User: Which surface of the target does this minibinder cover? The target is a DUF4404 domain-containing protein from Chlorobiaceae, possibly just one domain of it.

Target sequence: MEKQKLQELLEELHKELEQTSAVDESTTERLEALKADIGRFVKNEASLEECDEGFQENLRDAVSDFEVQHPKLSMAIQYVLDNLARMGF

Starting binder: MSEELRKLFERYARYSMRAYIRAERRARRRGEKASISEEQIKEIAKELVDFIARREKVIESEEELEEAFNLALEVMKEEYEEYLRELEA

The two are predicted to dock like this:
């Protein structure tokens, strides 16, 4: 089911973010903000229907923020964005 | 492999390679020497195909995996060659 797939993707992304080491303070702050934002859905504190434009914009910003130092992470985030779009978000 | 699945791999191959190209472009703007070898592109394509195949759950054969890899590699090499031509202009 597409909703279950998205939940699994967010859980995997959250886990990858928890295991990602930042090389500087600004990257650390952006990493922590993204982990918290995604964590709301992973911990069932928010439903997937609450993936609003603000959440999606945060993901787009993260793609840009991490592309230099973490290209693989950046691709994984884009994959999440595309799956949100396929579900009509 | 279905036409829908081919389009999926083409999209992510293009996106993924463009992310690596953006990282190289930023490194060059900082004055750094940066390039991506053909062997590195092959590794990127392999990692992408493994990532997508694991999550789309519609690829069930080694033939489909090999087809997806060859497609991703072709797209990525084309993207990087186009970027290199832009550098020469």

Advisor: It covers a mostly helical face. The target's P71, M75, A76 and Y79 form a largely nonpolar strip, bordered by charged residues such as K5, E12, E67, K72, D82 and R86. The binder lays its first and second helices across this face. All structures and binding effects here are predictions from computer models of the interface, not measurements.

User: What happens with Y15R and A23G in the binder's first helix?

Advisor: The binder's Y15 hydrogen-bonds to the target's S74 and rests against M75 and Q78, while A23 touches V68. Together the substitutions are expected to help. R15 lies along Q78 and hydrogen-bonds to it, and G23 only grazes V68. A flexible, polar arginine may suit the glutamine, though neither change is tested alone. This becomes the best design so far.

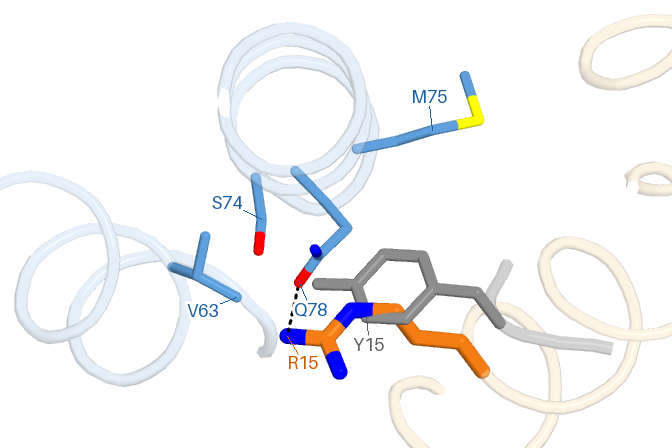
Y15R with the target's V63, S74, M75 and Q78, showing the old side chain in gray, the new one in orange and target residues in blue. Here and below, any dashes link polar atoms that lie close in one sampled model; the text counts only contacts that most of the models share.

User: Starting from that design, what about R22T with F51L?

Advisor: R22, in the first helix, forms a salt bridge with the target's E67. F51, in the second, sits against the target's M75, A76 and Y79. The pair is predicted to diminish binding sharply and is dropped. No reliable bound arrangement emerges, so there are no new contacts to read. Threonine cannot keep the salt bridge and leucine may cover less of the strip, so either could contribute.

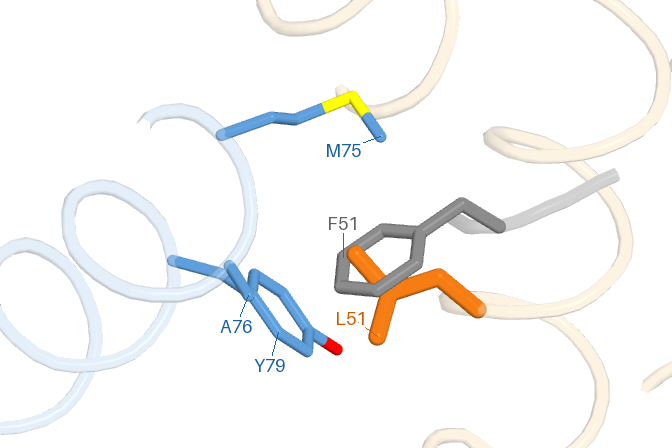
F51L beside the target's M75, A76 and Y79.

User: And E47D with E56R, both in the second helix?

Advisor: The binder's E47 pairs with the target's K72. E56 makes salt bridges with the target's K5 and R86 and a hydrogen bond to Y79. This design is expected to hurt badly and is not kept. Its placement is uncertain, but arginine would bring positive charge to a positive patch, and the shorter aspartate might not reach K72.

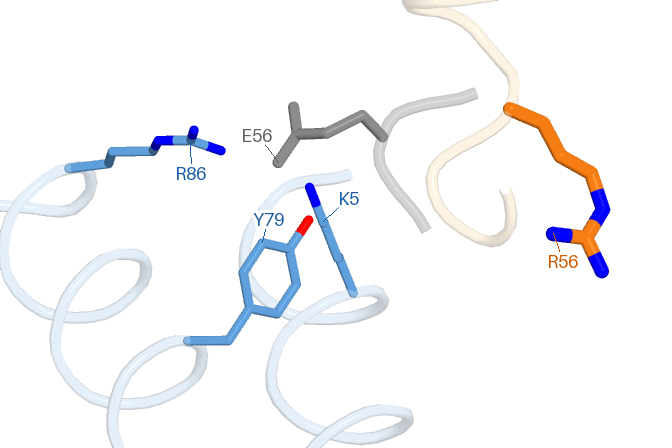
E56R, overlaid on the earlier design's pose, near the target's K5, Y79 and R86.

User: How does R22Y with R55I fare?

Advisor: R22 has its salt bridge to E67, while R55, in the second helix, lies against the target's L9 and Y79 and pairs with E12. Predicted binding is essentially unchanged, so the best design so far stands. Y22 leans on E67 and V68, and I55 on L9, E12 and Y79. The binder's R54 and K57 gain salt bridges to E12 and E8, respectively, while its A19 loses touch with E67 and its E56 with R86. The gains plausibly offset the losses, and neither replaced arginine appears essential.

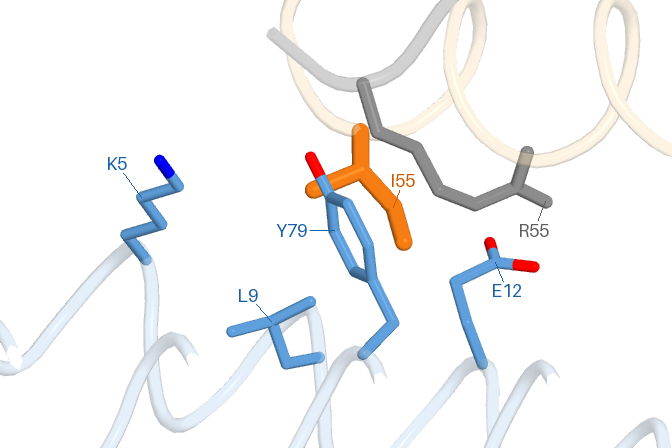
R55I among the target's K5, L9, E12 and Y79.

User: What if E47D comes with E56Y?

Advisor: These again alter the binder's partner for K72 and its partner for K5, Y79 and R86. A large loss of binding is predicted, and the design is set aside. The model finds no convincing pose. Tyrosine is neutral, so charge repulsion cannot explain both failures. Losing the acid at 56 could, but so could the E47D they share.

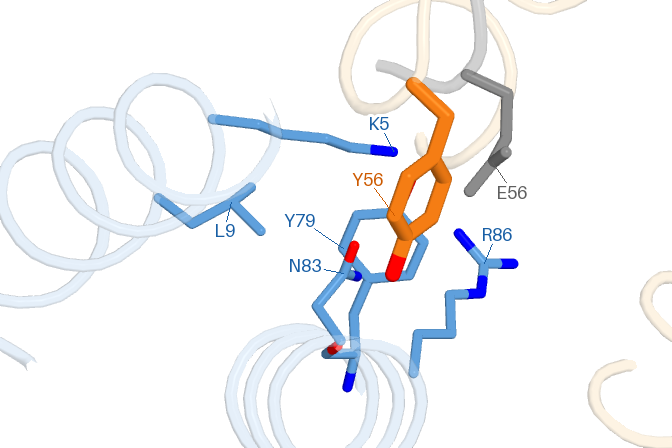
E56Y, superimposed on the earlier design's pose, with the target's K5, L9, Y79, N83 and R86.

User: What do L8Y and F51Y do together?

Advisor: The binder's L8, in the first helix, only brushes the target's R86, while F51 covers M75, A76 and Y79. The two tyrosines are expected to hurt greatly and are not carried forward. The complex is too uncertain to show contacts. An added hydroxyl at 51 may fit poorly against nonpolar neighbors, though extra bulk at 8 could also matter.

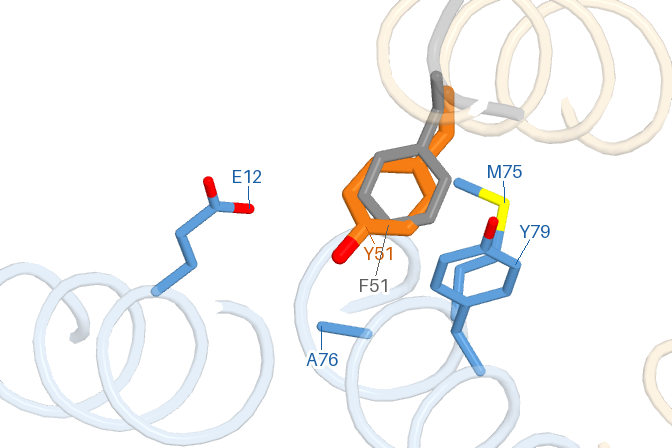
F51Y with the target's E12, M75, A76 and Y79.

User: How about R22H with F51M?

Advisor: These replace the arginine paired with E67 and the ring lying on the target's central strip. The combination is predicted to diminish binding severely, so it is discarded. It has no dependable pose. Methionine is nonpolar but lacks a flat, rigid face, which may matter here, and histidine is shorter than arginine and usually uncharged.

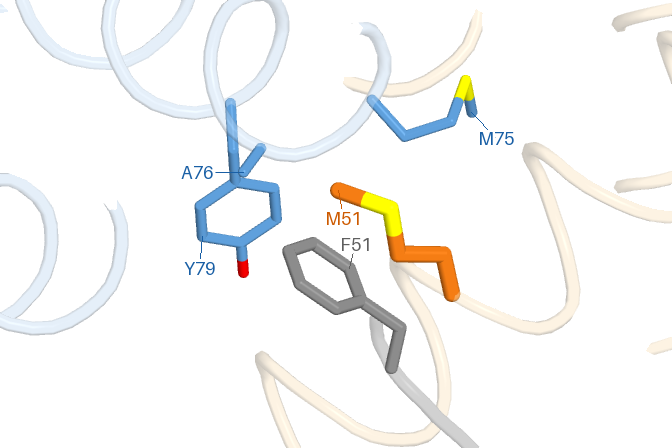
F51M next to the target's M75, A76 and Y79.

User: What follows from L8D and Y12N?

Advisor: L8 is barely in contact with R86. The binder's Y12, a helical turn away, touches the target's M75, Y79 and D82, and hydrogen-bonds to D82 and the backbone of Q78. The pair is expected to hurt considerably and is left behind. The binder has no settled position. Asparagine is probably too short and polar to stand in for the ring, and both new residues tend to weaken helices.

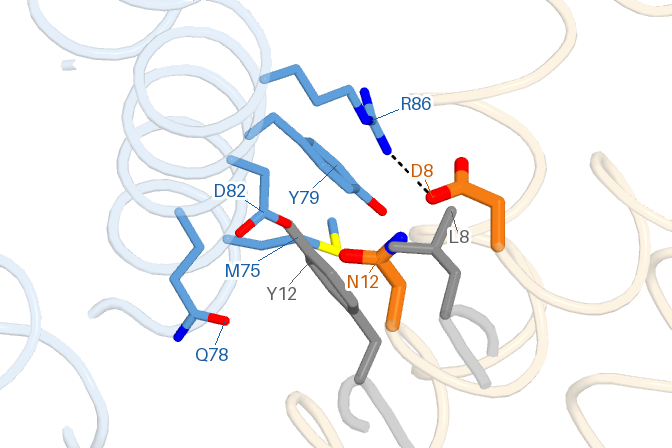
Y12N and L8D near the target's M75, Q78, Y79, D82 and R86.

User: What about Y20F alone?

Advisor: The binder's Y20, in the first helix, rests on the target's P71. Removing its hydroxyl is predicted to diminish binding, and tyrosine stays. The model no longer places the binder with confidence. Phenylalanine could presumably still meet the proline, so the contacts leave this result unexplained.

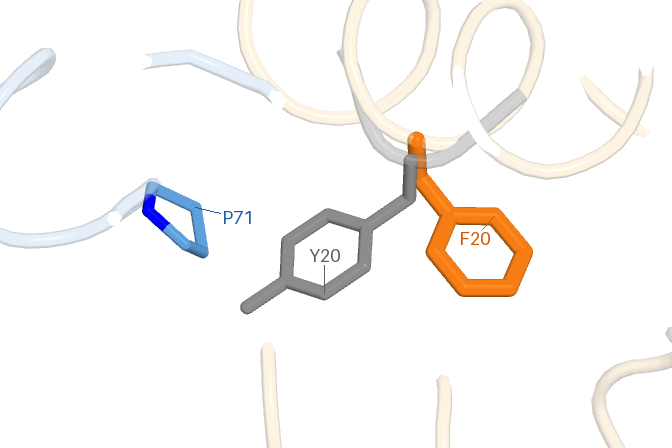
Y20F, laid over the earlier design's pose, beside the target's P71.

User: And L8E alone?

Advisor: L8 has only its faint contact with the target's R86. Glutamate there is expected to hurt a great deal and is not adopted. No trustworthy complex forms, despite the nearby opposite charge. That faint contact does not account for the loss. Since designs with tyrosine or aspartate here also fare badly, leucine may support the binder's own fold.

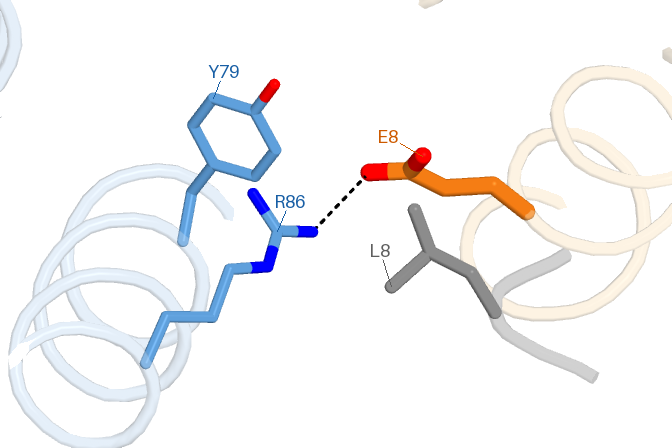
L8E near the target's Y79 and R86.

User: What does Y12V with L48V do?

Advisor: Y12 spans the target's M75, Q78, Y79 and D82, and L48 reaches M75 from the second helix. Binding is predicted to diminish steeply, so both original residues remain. The pose is unresolved. Two small valines probably leave M75 less covered, and valine cannot make the tyrosine's side-chain hydrogen bonds.

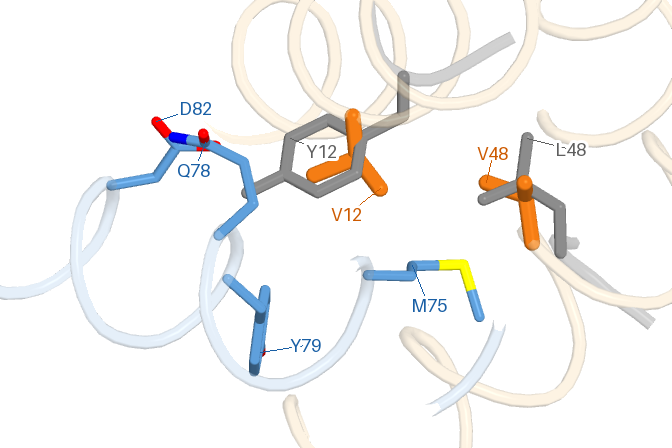
Y12V and L48V with the target's M75, Q78, Y79 and D82.

User: Suppose R22L accompanies F51M?

Advisor: R22 is the partner of E67, and F51 contacts M75, A76 and Y79. This pairing is expected to hurt heavily and goes no further. No credible docked structure appears. Every design replacing F51 fares very poorly, whereas the one with R22Y holds level. That points toward F51, although it is never changed alone.

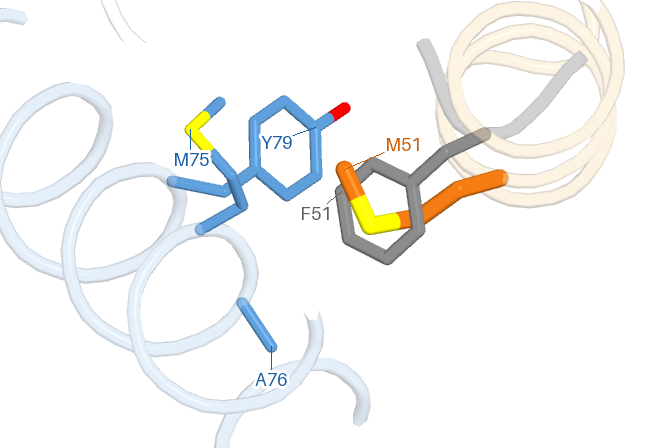
F51M against the target's M75, A76 and Y79.

User: What is the effect of Y12F?

Advisor: Y12 combines ring contacts around M75 and Y79 with hydrogen bonds to the target's D82 and Q78 backbone. The substitution is predicted to diminish binding and is not retained. F12 still touches M75, Q78 and Y79, but the hydrogen bonds disappear. The binder's L8 gains contact with D82, while its Y20, R26 and L48 lose P71, V68 and M75, respectively. The hydroxyl seems to help seat the whole binder. The loss is milder than in the asparagine and valine designs, suggesting that the ring matters too, though those carry second substitutions.

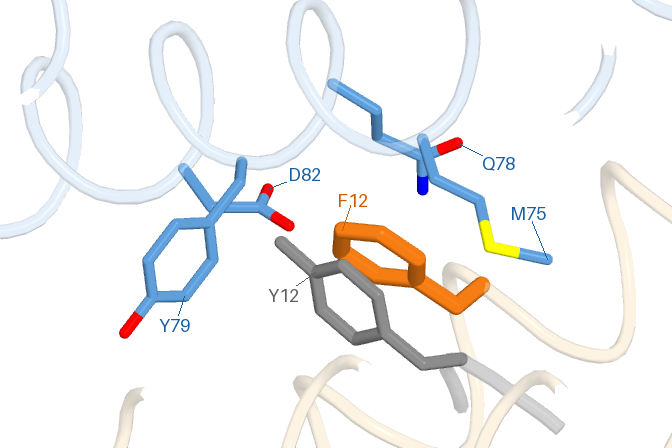
Y12F with the target's M75, Q78, Y79 and D82.

User: How about R15V with K57E?

Advisor: R15 lies against the target's Q78 and hydrogen-bonds to it. K57, in a binder loop, has no consistent target contact in the best design so far. Together these are expected to hurt substantially, and neither is kept. The binding geometry is unclear. Valine gives up the side-chain hydrogen bond, and E57 might repel the target's E8, which K57 pairs with in some other designs.

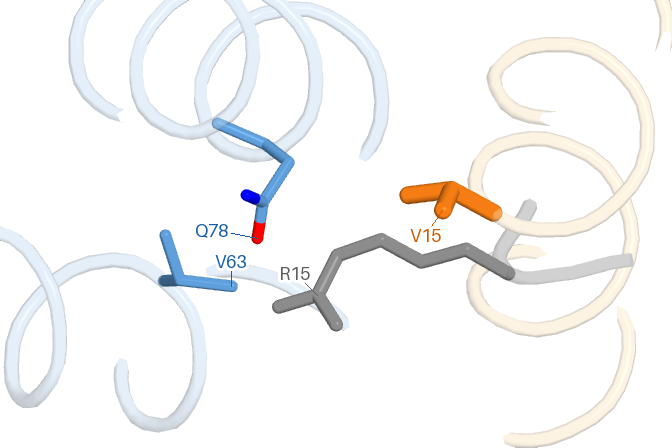
R15V near the target's V63 and Q78.

User: What happens with S16L and R55V?

Advisor: The binder's S16, in the first helix, makes no stable contact with the target. R55 touches L9 and Y79 and pairs with E12. The two substitutions are predicted to boost binding strongly, giving a new best design so far. L16 reaches the target's P71 and M75, while V55 sits against L9 and E12. The binder's R54 takes over the salt bridge to E12, though the E47 bridge to K72 and the E56 bridge to R86 are lost. Leucine plausibly covers nonpolar surface that serine leaves open, but its share cannot be separated from valine's.

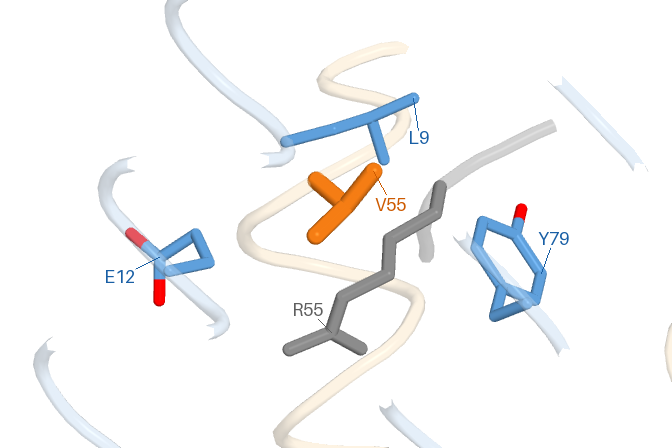
R55V with the target's L9, E12 and Y79.

User: Building on that design, what does A19N do?

Advisor: The binder's A19, in the first helix, touches the target's E67. Asparagine is expected to help, and it is kept. N19 retains that contact, adds one with P71 and hydrogen-bonds to the P71 backbone. The binder's L16 also reaches K72. The amide probably helps by supplying a hydrogen bond that alanine's methyl group cannot.

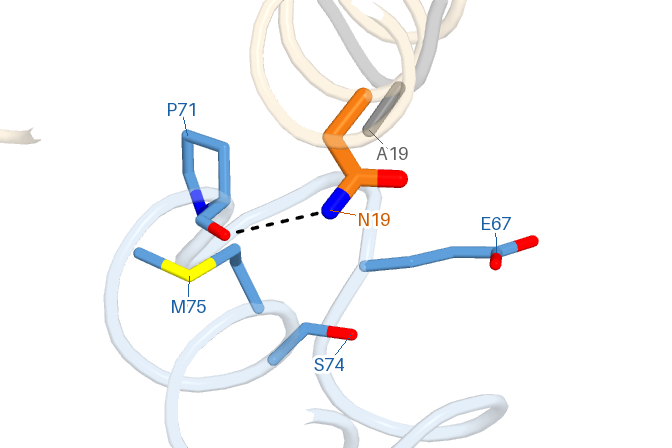
A19N among the target's E67, P71, S74 and M75.

User: Which design is best overall?

Advisor: It is the one carrying Y15R, S16L, A19N, A23G and R55V. Together these are predicted to boost binding greatly over the start, and the interface is modelled with confidence.

Final binder: MSEELRKLFERYARRLMRNYIRGERRARRRGEKASISEEQIKEIAKELVDFIARVEKVIESEEELEEAFNLALEVMKEEYEEYLRELEA

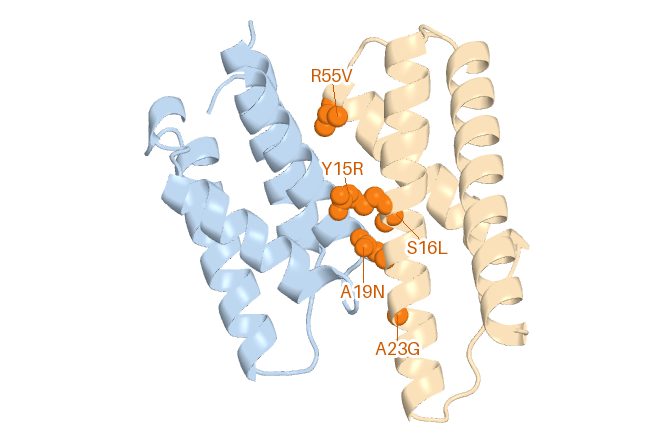
The final complex, with the target in pale blue, the binder in pale orange and side chains that differ from the start as orange spheres.

User: So what does this target want from a binder?

Advisor: The predictions favor close nonpolar coverage of the target's P71, M75, A76 and Y79. The binder supplies it with phenylalanine at 51, leucines at 16 and 48, isoleucine at 52, and tyrosines at 12 and 20. A compact valine at 55 fits against the target's L9, with R54 pairing with its E12 and E16.

Around that center, they favor well-placed polar groups: the binder's Y12 hydroxyl and R11 at D82, R15 along Q78, N19 at the P71 backbone, and E56 facing K5 and Y79. R22 complements the target's E67 but appears replaceable by tyrosine.

The clearest things to avoid, each predicted to hurt alone, are glutamate in place of the binder's L8 and loss of the hydroxyl at 12 or 20. Replacing F51, shortening E47 or L48, removing the acid at 56, and combining R15V with K57E also look unfavorable, though that evidence comes only from paired substitutions.